The target is signal peptidase from Cyanophyceae.

Target sequence: MVVPFDTRLLDEVLVEQQENREQERQQVLQQVLAWLEQSGSHYGIDSAYIFGSVLRPGRFHDGSDVDLGVETMHSVKQIEAIAALSMALLREVDIVDLRYCHFAHRVREAGLLWMRDS

Starting nanobody, numbered sequentially along the chain: EVQLLESGGGLVQPGGSLRLSCAASGRTSGIYALGWFRQAPGKGREFVATIDWYLGNTYYGDSVKGRFTISRDNSKNTAYLQMNSLRAEDTAVYYCAALVRYTRRVADESKYAYWGQGTQVTVSS

Co-folded model of the target and the binder:
């Protein structure tokens, strides 16, 4: 039996992989926003930027980290917050305190701002 | 800072259609969403529609659901409002507005940091 090479099947697999990655990116972004609203006050987070590949269609994959820059937080709880969000997302998470971050201006310029409503 | 420029307004008969555009310029990297509000003479500003830039969600005011469709072109930093089945009560100045932060309260005009100058839509026979 001779099976001709079918580029349509390869194209369909590649399109499906891109769609699955985009759905996961959106789901992860929604999960971070929900975590900030539901849990952020426990860690003293009232204002934060989400940044990095989770904001970028086509740039987010299974191994991608999630990056969060906070304007406020209880400094003694930072490691706990990283662990809690990492467990919720099943991903590596970086939480940086923008008060001490040398690239904070870039995070504020390009990141997605979340703020607690009063 | 962000500048917003609306276009596409005009005079149309009831049942007709118009397409509004809102082009964003300046420091657009911080925009979370673009939306539309409208204000008829003697009335307060009413939420029409919003589309977010990151999750693709669309939101509509109750009075326009099913008739208006909001969309965007990422390459042009532009949002579009397709207005179909227009009625006399749709007559208003339509304002584009930008959210520069995440919020679930997309109908709350106080959350929008930047506003366009408005474009007139008149629905009259």
């Amino acid at each position: 039996m001779v099976v001709p090479f079918d580029t349509r099947l390869l194209d369909e697999v590649l399109v499906e992989q891109q769609e699955n990655r985009e759905q996961e990116r959106q789901q992860v972004l929604q999960q971070v926003l929900a975590w900030l609203e539901q849990s952020g006050s426990h860690y003293g987070i009232d204002s934060a930027y989400i940044f990095g590949s989770v904001l970028r269609p086509g740039r987010f994959h299974d191994g991608s980290d999630v990056d969060l820059g906070v304007e406020t937080m209880h400094s003694v709880k930072q490691i706990e917050a990283i662990a809690a969000l990492s467990m919720a997302l099943l991903r590596e998470v970086d939480i940086v305190d923008l008060r001490y971050c040398h690239f904070a201006h870039r995070v504020r310029e390009a990141g997605l701002l979340w703020m607690r409503d009063s | 800072e962000v500048q917003l420029l609306e276009s596409g307004g005009g005079l149309v008969q009831p049942g007709g259609s118009l397409r509004l555009s809102c082009a964003a310029s300046g420091r657009t990297s911080g925009i979370y969403a673009l939306g539309w509000f409208r204000q008829a003479p003697g009335k307060g500003r009413e939420f029409v529609a919003t589309i977010d830039w990151y999750l693709g969600n669309t939101y509509y005011g109750d009075s326009v659901k099913g008739r208006f469709t909001i969309s965007r072109d990422n390459s042009k930093n532009t949002a579009y409002l397709q207005m179909n089945s227009l009625r006399a009560e749709d007559t208003a100045v339509y304002y584009c507005a930008a959210l520069v932060r995440y919020t679930r309260r997309v109908a709350d005009e106080s959350k929008y940091a930047y506003w366009g100058q408005g474009t007139q839509v008149t629905v009259s026979s």

All structures and binding outcomes here are computed predictions, and none has been measured.

## Step 1: Positions 27 and 29

In the starting nanobody, our first reference, Arg27 forms a salt bridge with target Glu109, and Ser29 hydrogen-bonds to that glutamate's backbone. Is predicted binding enhanced by mutating arginine 27 to lysine and serine 29 to leucine?

No, it is essentially unaltered, and the reference stays. Lys27 only grazes target Glu109, while the new leucine brushes Glu109 and Ala110. Both polar links disappear at no evident net cost, which suggests that they contribute little.

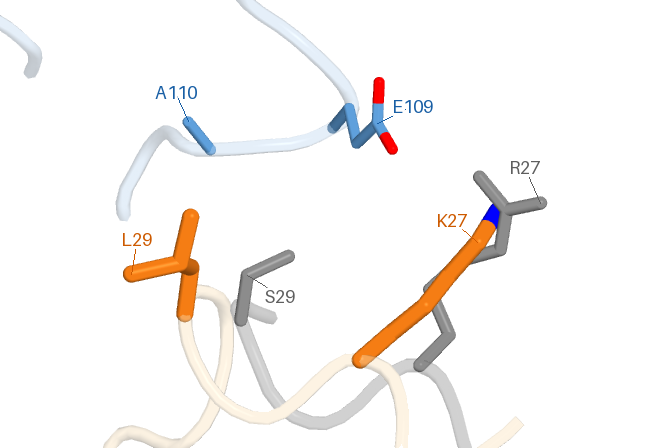
Arginine 27 to lysine and serine 29 to leucine beside target Glu109 and Ala110, with old side chains gray, new ones orange and target residues blue. The close-ups each come from a single predicted structure, whose polar contacts are dashed; only those that persist from model to model count as bonds in the text.

## Step 2: Position 104

The binder's Arg104, in CDR3, has no lasting contact with the target. Does arginine 104 to tyrosine confer improved recognition?

No, predicted recognition worsens. The tyrosine makes only glancing contact with target Asp117. Removing a positive charge near that acidic residue may matter, but the contacts do not establish a cause.

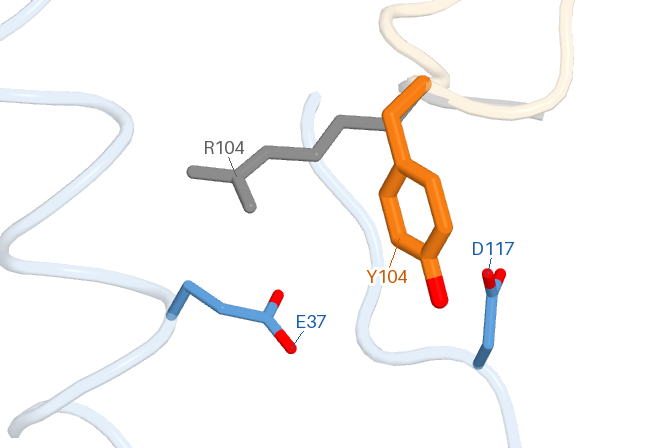
Arginine 104 to tyrosine, with target Glu37 and Asp117.

## Step 3: Positions 32 and 55

The binder's Tyr32 rests against target Leu112, and its Leu55 against target Gln26, Leu29 and Gln30. Judge tyrosine 32 to proline with leucine 55 to alanine: does binding drop?

Yes, predicted binding drops sharply. The nanobody can no longer be placed reliably on the target. Both mutations remove packing surface, and proline may also distort CDR1, but their effects cannot be separated.

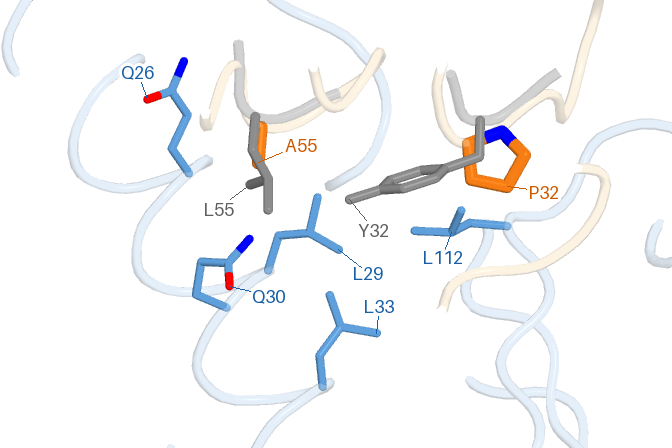
Tyrosine 32 to proline and leucine 55 to alanine, with target Gln26, Leu29, Gln30 and Leu112.

## Step 4: Position 54

In CDR2, the binder's Tyr54 hydrogen-bonds through its backbone to target Arg25 and nestles against target Leu29, Leu55 and Leu112. Would swapping the reference for the tyrosine 54 to threonine variant improve our hit?

No, it is a predicted setback. Thr54 keeps the backbone bond and the contact with target Leu29 but loses the other leucines. A new salt bridge between binder Arg105 and target Asp117 does not compensate. Threonine is probably too short to cover this hydrophobic patch.

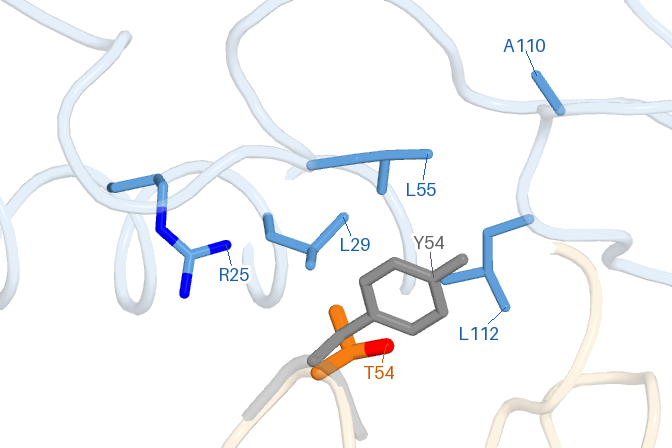
Tyrosine 54 to threonine, with target Arg25, Leu29, Leu55 and Leu112.

## Step 5: Position 29

The binder's Ser29 hydrogen-bonds to the backbone of target Glu109. Does serine 29 to glycine do anything to binding at all?

Yes, it strengthens predicted binding, and this variant becomes the reference. Gly29 lightly touches target Glu109, Ala110 and Gly111, while the binder's Gly30 gains a backbone-to-backbone hydrogen bond with Glu109. Glycine's flexibility and lack of a side chain may let CDR1 settle more comfortably against the target.

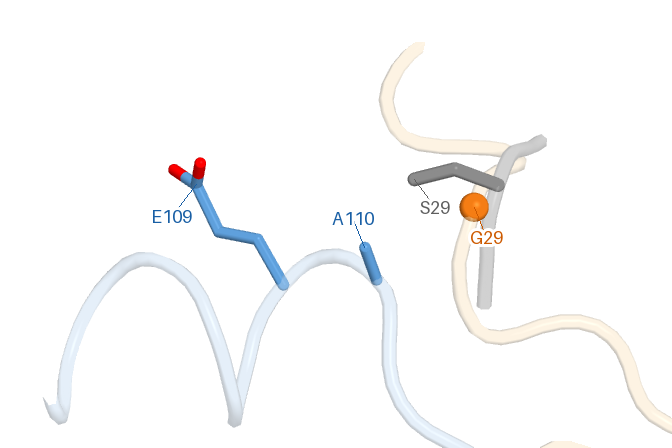
Serine 29 to glycine, with target Glu109 and Ala110.

## Step 6: Positions 32 and 104

The binder's Tyr32 lies against target Leu112, while its Arg104 has no stable partner. Should tyrosine 32 to tryptophan and arginine 104 to threonine go into the affinity-maturation round?

Yes; together they seem to boost computed binding, and both join Gly29 in the reference. Trp32 still lies against Leu112, Thr104 makes no lasting contact, and the binder's Gly30 loses its hydrogen bond. The larger ring may cover the leucine better, although neither mutation is tested alone.

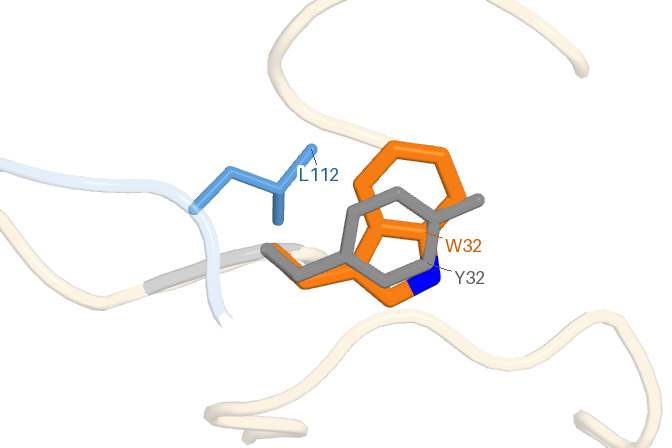
Tyrosine 32 to tryptophan, with target Leu112.

## Step 7: Positions 29 and 102

The binder's Gly29 skims target Glu109, Ala110 and Gly111. Its Tyr102 presses against target Leu33 and Trp114 and shares a backbone hydrogen bond with Leu113. Is binding enhanced by glycine 29 to leucine with tyrosine 102 to histidine?

No, predicted binding is greatly diminished. His102 keeps the same partners, and the new leucine just reaches Glu109. The binder's Arg27 even gains a hydrogen bond to the backbone of target Arg108, and Trp32 reaches target Leu33, so the contacts do not explain the loss. The smaller, more polar histidine may suit its hydrophobic neighbours poorly, or leucine may constrain CDR1.

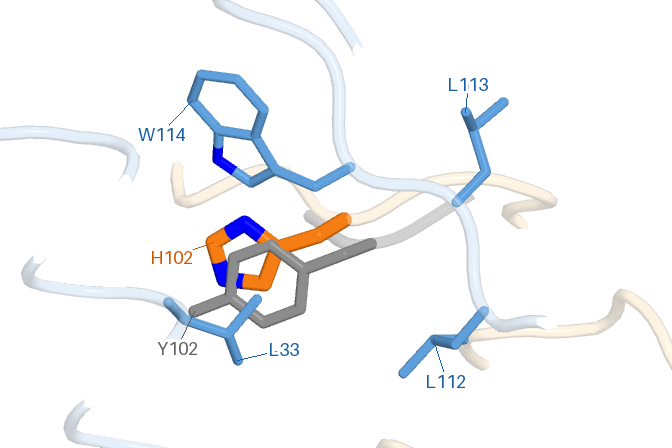
Tyrosine 102 to histidine, with target Leu33, Leu113 and Trp114.

## Step 8: Positions 29 and 101

The binder's Arg101 lies along target Leu113 and Met115, hydrogen-bonds to the Met115 backbone and forms a salt bridge with Asp117. Its Gly29 brushes target residues 109 to 111. Does glycine 29 to alanine with arginine 101 to lysine improve recognition?

No, modelled recognition worsens. Ala29 settles against target Ala110, and Lys101 retains the packing but loses both polar links. Arginine's longer reach and branched tip probably offer something that charge alone cannot, though the alanine may share the blame.

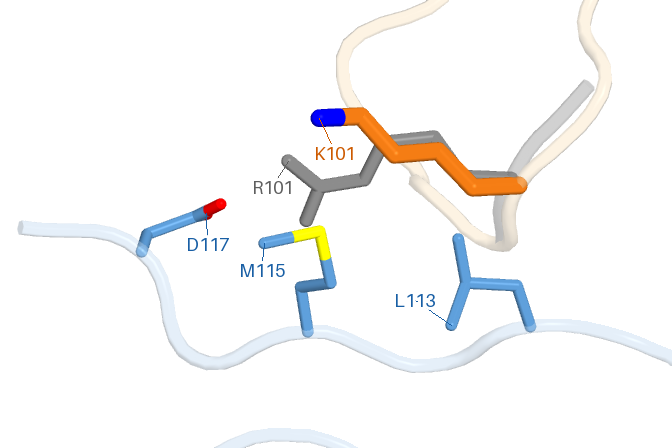
Arginine 101 to lysine, with target Leu113, Met115 and Asp117.

## Step 9: Positions 29 and 100

The binder's Gly29 and Val100 make only faint contacts, with target residues 109 to 111 and Leu113 respectively. Judge glycine 29 to aspartate with valine 100 to alanine: does binding drop?

Yes, it is predicted to drop. Asp29 sits against target Ala110, and Ala100 still grazes Leu113. A negative charge near target Glu109 may be unfavorable, or valine may help support CDR3; this pair cannot distinguish the two.

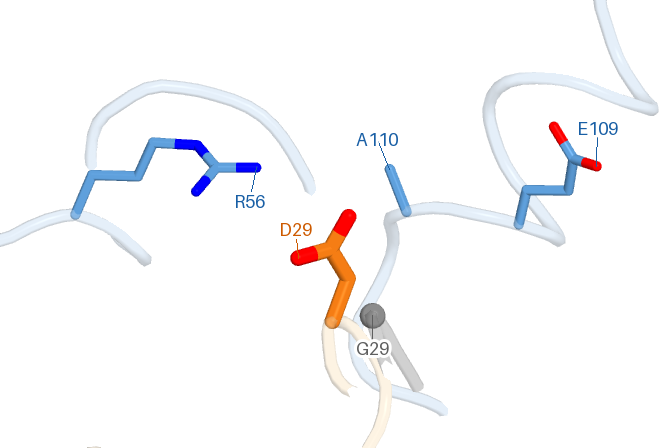
Glycine 29 to aspartate, with target Arg56, Glu109 and Ala110.

## Step 10: Positions 54 and 55

In the current reference, Tyr54 bonds through its backbone to target Arg25 and contacts target Leu55 and Leu112. The binder's own Leu55 meets target Gln26, Leu29 and Gln30. Would adopting tyrosine 54 to aspartate and leucine 55 to valine improve our hit?

No, it is a major predicted setback. No dependable bound arrangement emerges. Burying a carboxylate among leucines is likely to be costly, and the shorter valine may fit the target helix less well.

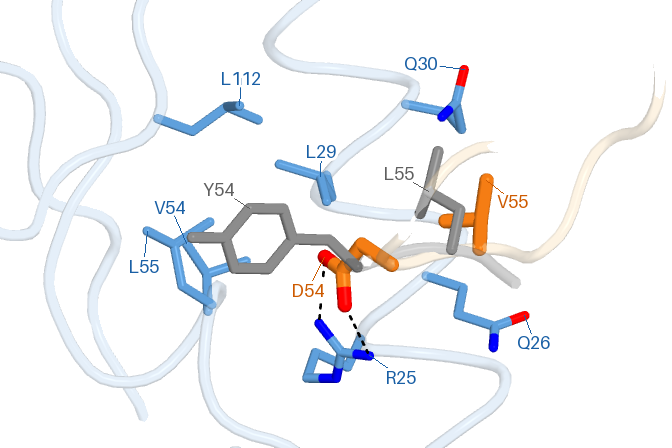
Tyrosine 54 to aspartate and leucine 55 to valine, with target Arg25, Gln26, Leu29, Gln30, Leu55 and Leu112.

## Step 11: Position 57

The binder's Asn57, in CDR2, has no consistent target contact. Does asparagine 57 to serine do anything to binding at all?

Yes, it weakens predicted binding. Serine also stays out of the interface, so the contacts offer no explanation. An effect on the shape of CDR2 is possible.

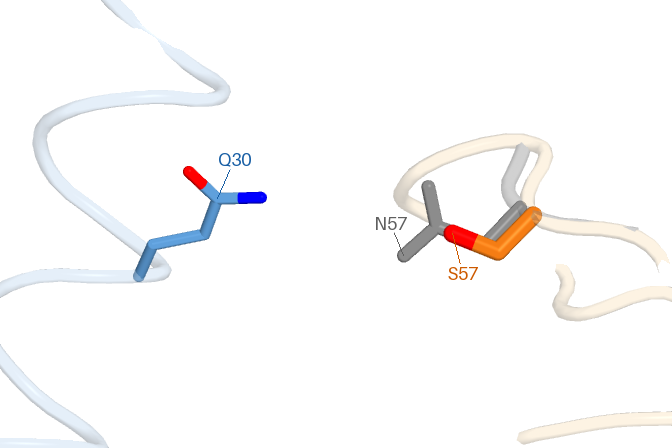
Asparagine 57 to serine, with target Gln30.

## Step 12: Position 32

The binder's Trp32 rests on target Leu112. Should tryptophan 32 to methionine go into the affinity-maturation round?

No; it seems to undermine computed binding severely. Met32 still contacts Leu112, so merely reaching that residue appears insufficient. A broad, rigid aromatic ring probably covers the leucine or braces the loop better than a slender, flexible chain.

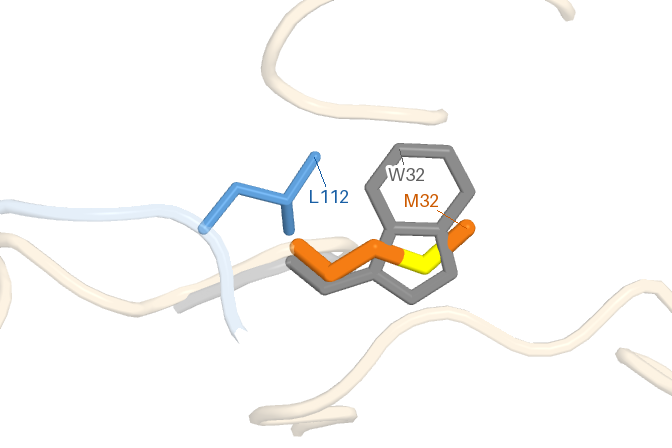
Tryptophan 32 to methionine, with target Leu112.

## Step 13: Positions 54 and 55

The binder's Tyr54 engages target Arg25, Leu55 and Leu112, and the adjacent leucine engages target Gln26, Leu29 and Gln30. Is binding enhanced by tyrosine 54 to tryptophan with leucine 55 to tyrosine?

No, it is predicted to be greatly diminished. The binder's placement becomes too uncertain to assign contacts. Two larger side chains may crowd the target helix, though either mutation could be responsible.

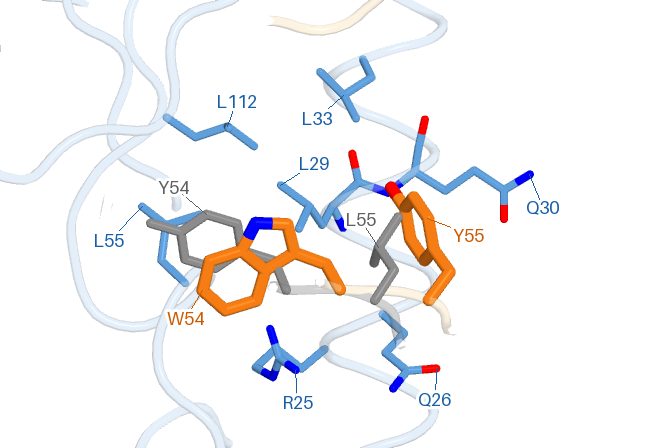
Tyrosine 54 to tryptophan and leucine 55 to tyrosine, with target Arg25, Gln26, Leu29, Gln30, Leu55 and Leu112.

## Step 14: Position 55

The binder's Leu55 sits on the helical surface formed by target Gln26, Leu29 and Gln30. Does leucine 55 to tyrosine alone confer improved recognition?

No, predicted recognition becomes far worse. Again there is no trustworthy model of the complex. The site probably cannot accommodate a long, flat ring in place of a compact, branched chain. This mutation could account for the previous result, leaving the effect of tryptophan at 54 unresolved.

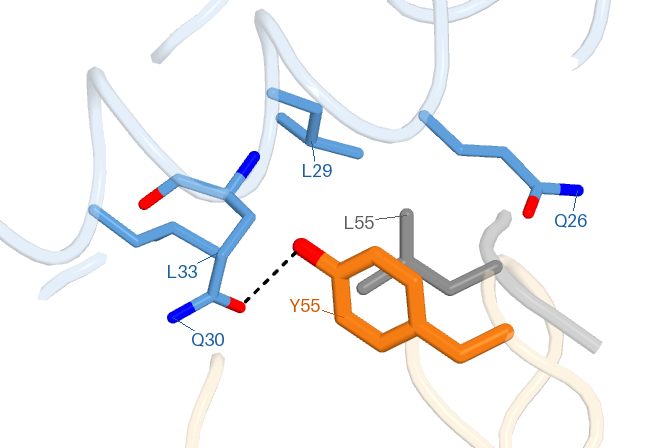
Leucine 55 to tyrosine, with target Gln26, Leu29, Gln30 and Leu33.

## Step 15: Positions 30 and 54

The binder's Gly30 grazes target Glu109 and Gly111, while its Tyr54 bonds to target Arg25 and leans on target Leu55 and Leu112. Judge glycine 30 to serine with tyrosine 54 to histidine: does binding drop?

Yes, modelled binding drops steeply. Ser30 has no lasting contact. His54 keeps the backbone bond and meets target Leu29 and Leu55 but loses Leu112, as threonine did. Poorer coverage of the leucine patch is a plausible cause, although serine may also disturb CDR1.

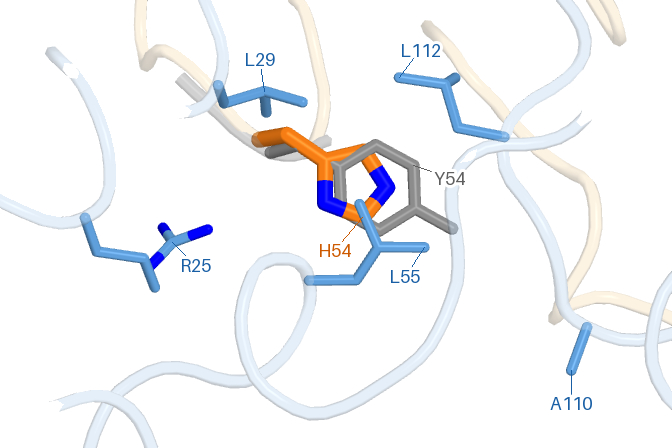
Tyrosine 54 to histidine, with target Arg25, Leu29, Leu55 and Leu112.

## Step 16: Position 101

The binder's Arg101 runs along target Leu113 and Met115, bonding to the Met115 backbone and pairing with Asp117. Would swapping the reference for the arginine 101 to glycine variant improve our hit?

No, it is a predicted setback. Only a faint contact with Leu113 survives at this position. Together with the lysine variant, this suggests that arginine earns its place by combining packing with polar bonds.

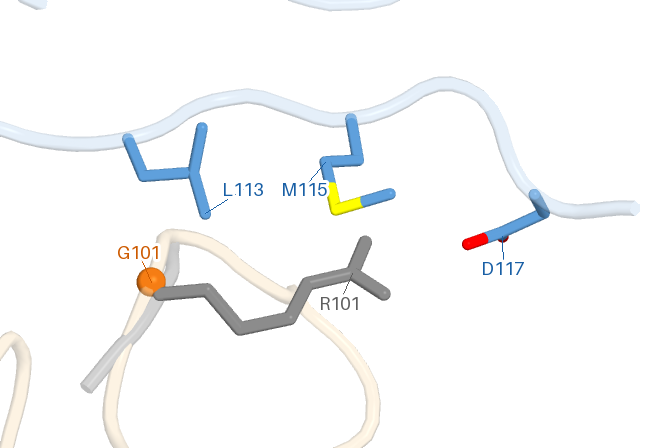
Arginine 101 to glycine, with target Leu113, Met115 and Asp117.

## Step 17: Positions 31 and 53

Neither Ile31 nor Trp53 of the binder touches the target consistently. Does isoleucine 31 to leucine with tryptophan 53 to glycine do anything to binding at all?

Yes, the pair strengthens predicted binding and enters the reference. Neither new residue makes a lasting target contact, so the contacts leave the gain unexplained. They adjoin the binder's Trp32 and Tyr54 and might help position those rings, but neither mutation can be credited alone.

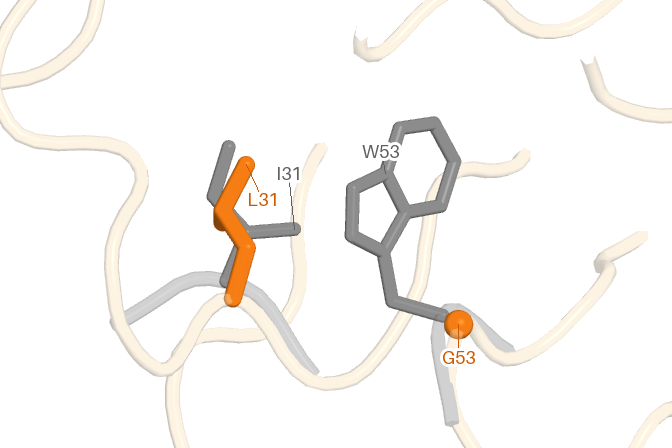
Isoleucine 31 to leucine and tryptophan 53 to glycine, with no target residue near enough to be drawn.

## What the predictions favor

The best design carries serine 29 to glycine, isoleucine 31 to leucine, tyrosine 32 to tryptophan, tryptophan 53 to glycine and arginine 104 to threonine. It is predicted to bind far better than the starting nanobody, and its interface is modelled with confidence.

Final sequence: EVQLLESGGGLVQPGGSLRLSCAASGRTGGLWALGWFRQAPGKGREFVATIDGYLGNTYYGDSVKGRFTISRDNSKNTAYLQMNSLRAEDTAVYYCAALVRYTTRVADESKYAYWGQGTQVTVSS

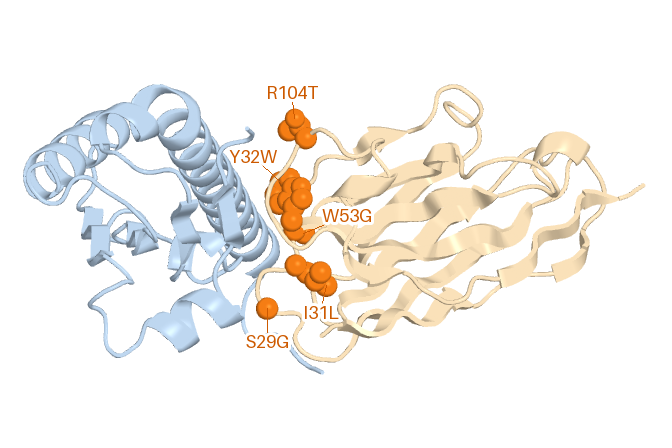
The whole final complex, with the target pale blue, the binder pale orange and side chains that differ from the start as orange spheres.

The predictions favor a binder that covers the target's hydrophobic residues with well-fitted side chains. Binder position 32 prefers a large aromatic ring against target Leu112. Position 54 prefers tyrosine, spanning target Leu29, Leu55 and Leu112 while its backbone bonds to Arg25. Position 55 prefers leucine against the helix bearing target Gln26, Leu29 and Gln30.

In CDR3, arginine is favored at 101, where it lies along target Leu113 and Met115 and pairs with Asp117. Tyrosine at 102 meets target Leu33 and Trp114 and bonds to the Leu113 backbone, though it is tested only in a paired mutation. In the final model, binder Arg105 also pairs with Asp117, and binder Arg27 rests against target Glu109. Near that glutamate, glycine is the favored residue at binder position 29.

The predictions argue against smaller residues at binder position 54, against losing the ring at 32 and against shortening Arg101. Every variant that replaces the binder's Leu55 fares far worse, with tyrosine enough to do so alone. Residues outside the contact surface also deserve care: asparagine is favored over serine at 57, tyrosine is disfavored at 104, and Leu31 with Gly53 is favored as a pair.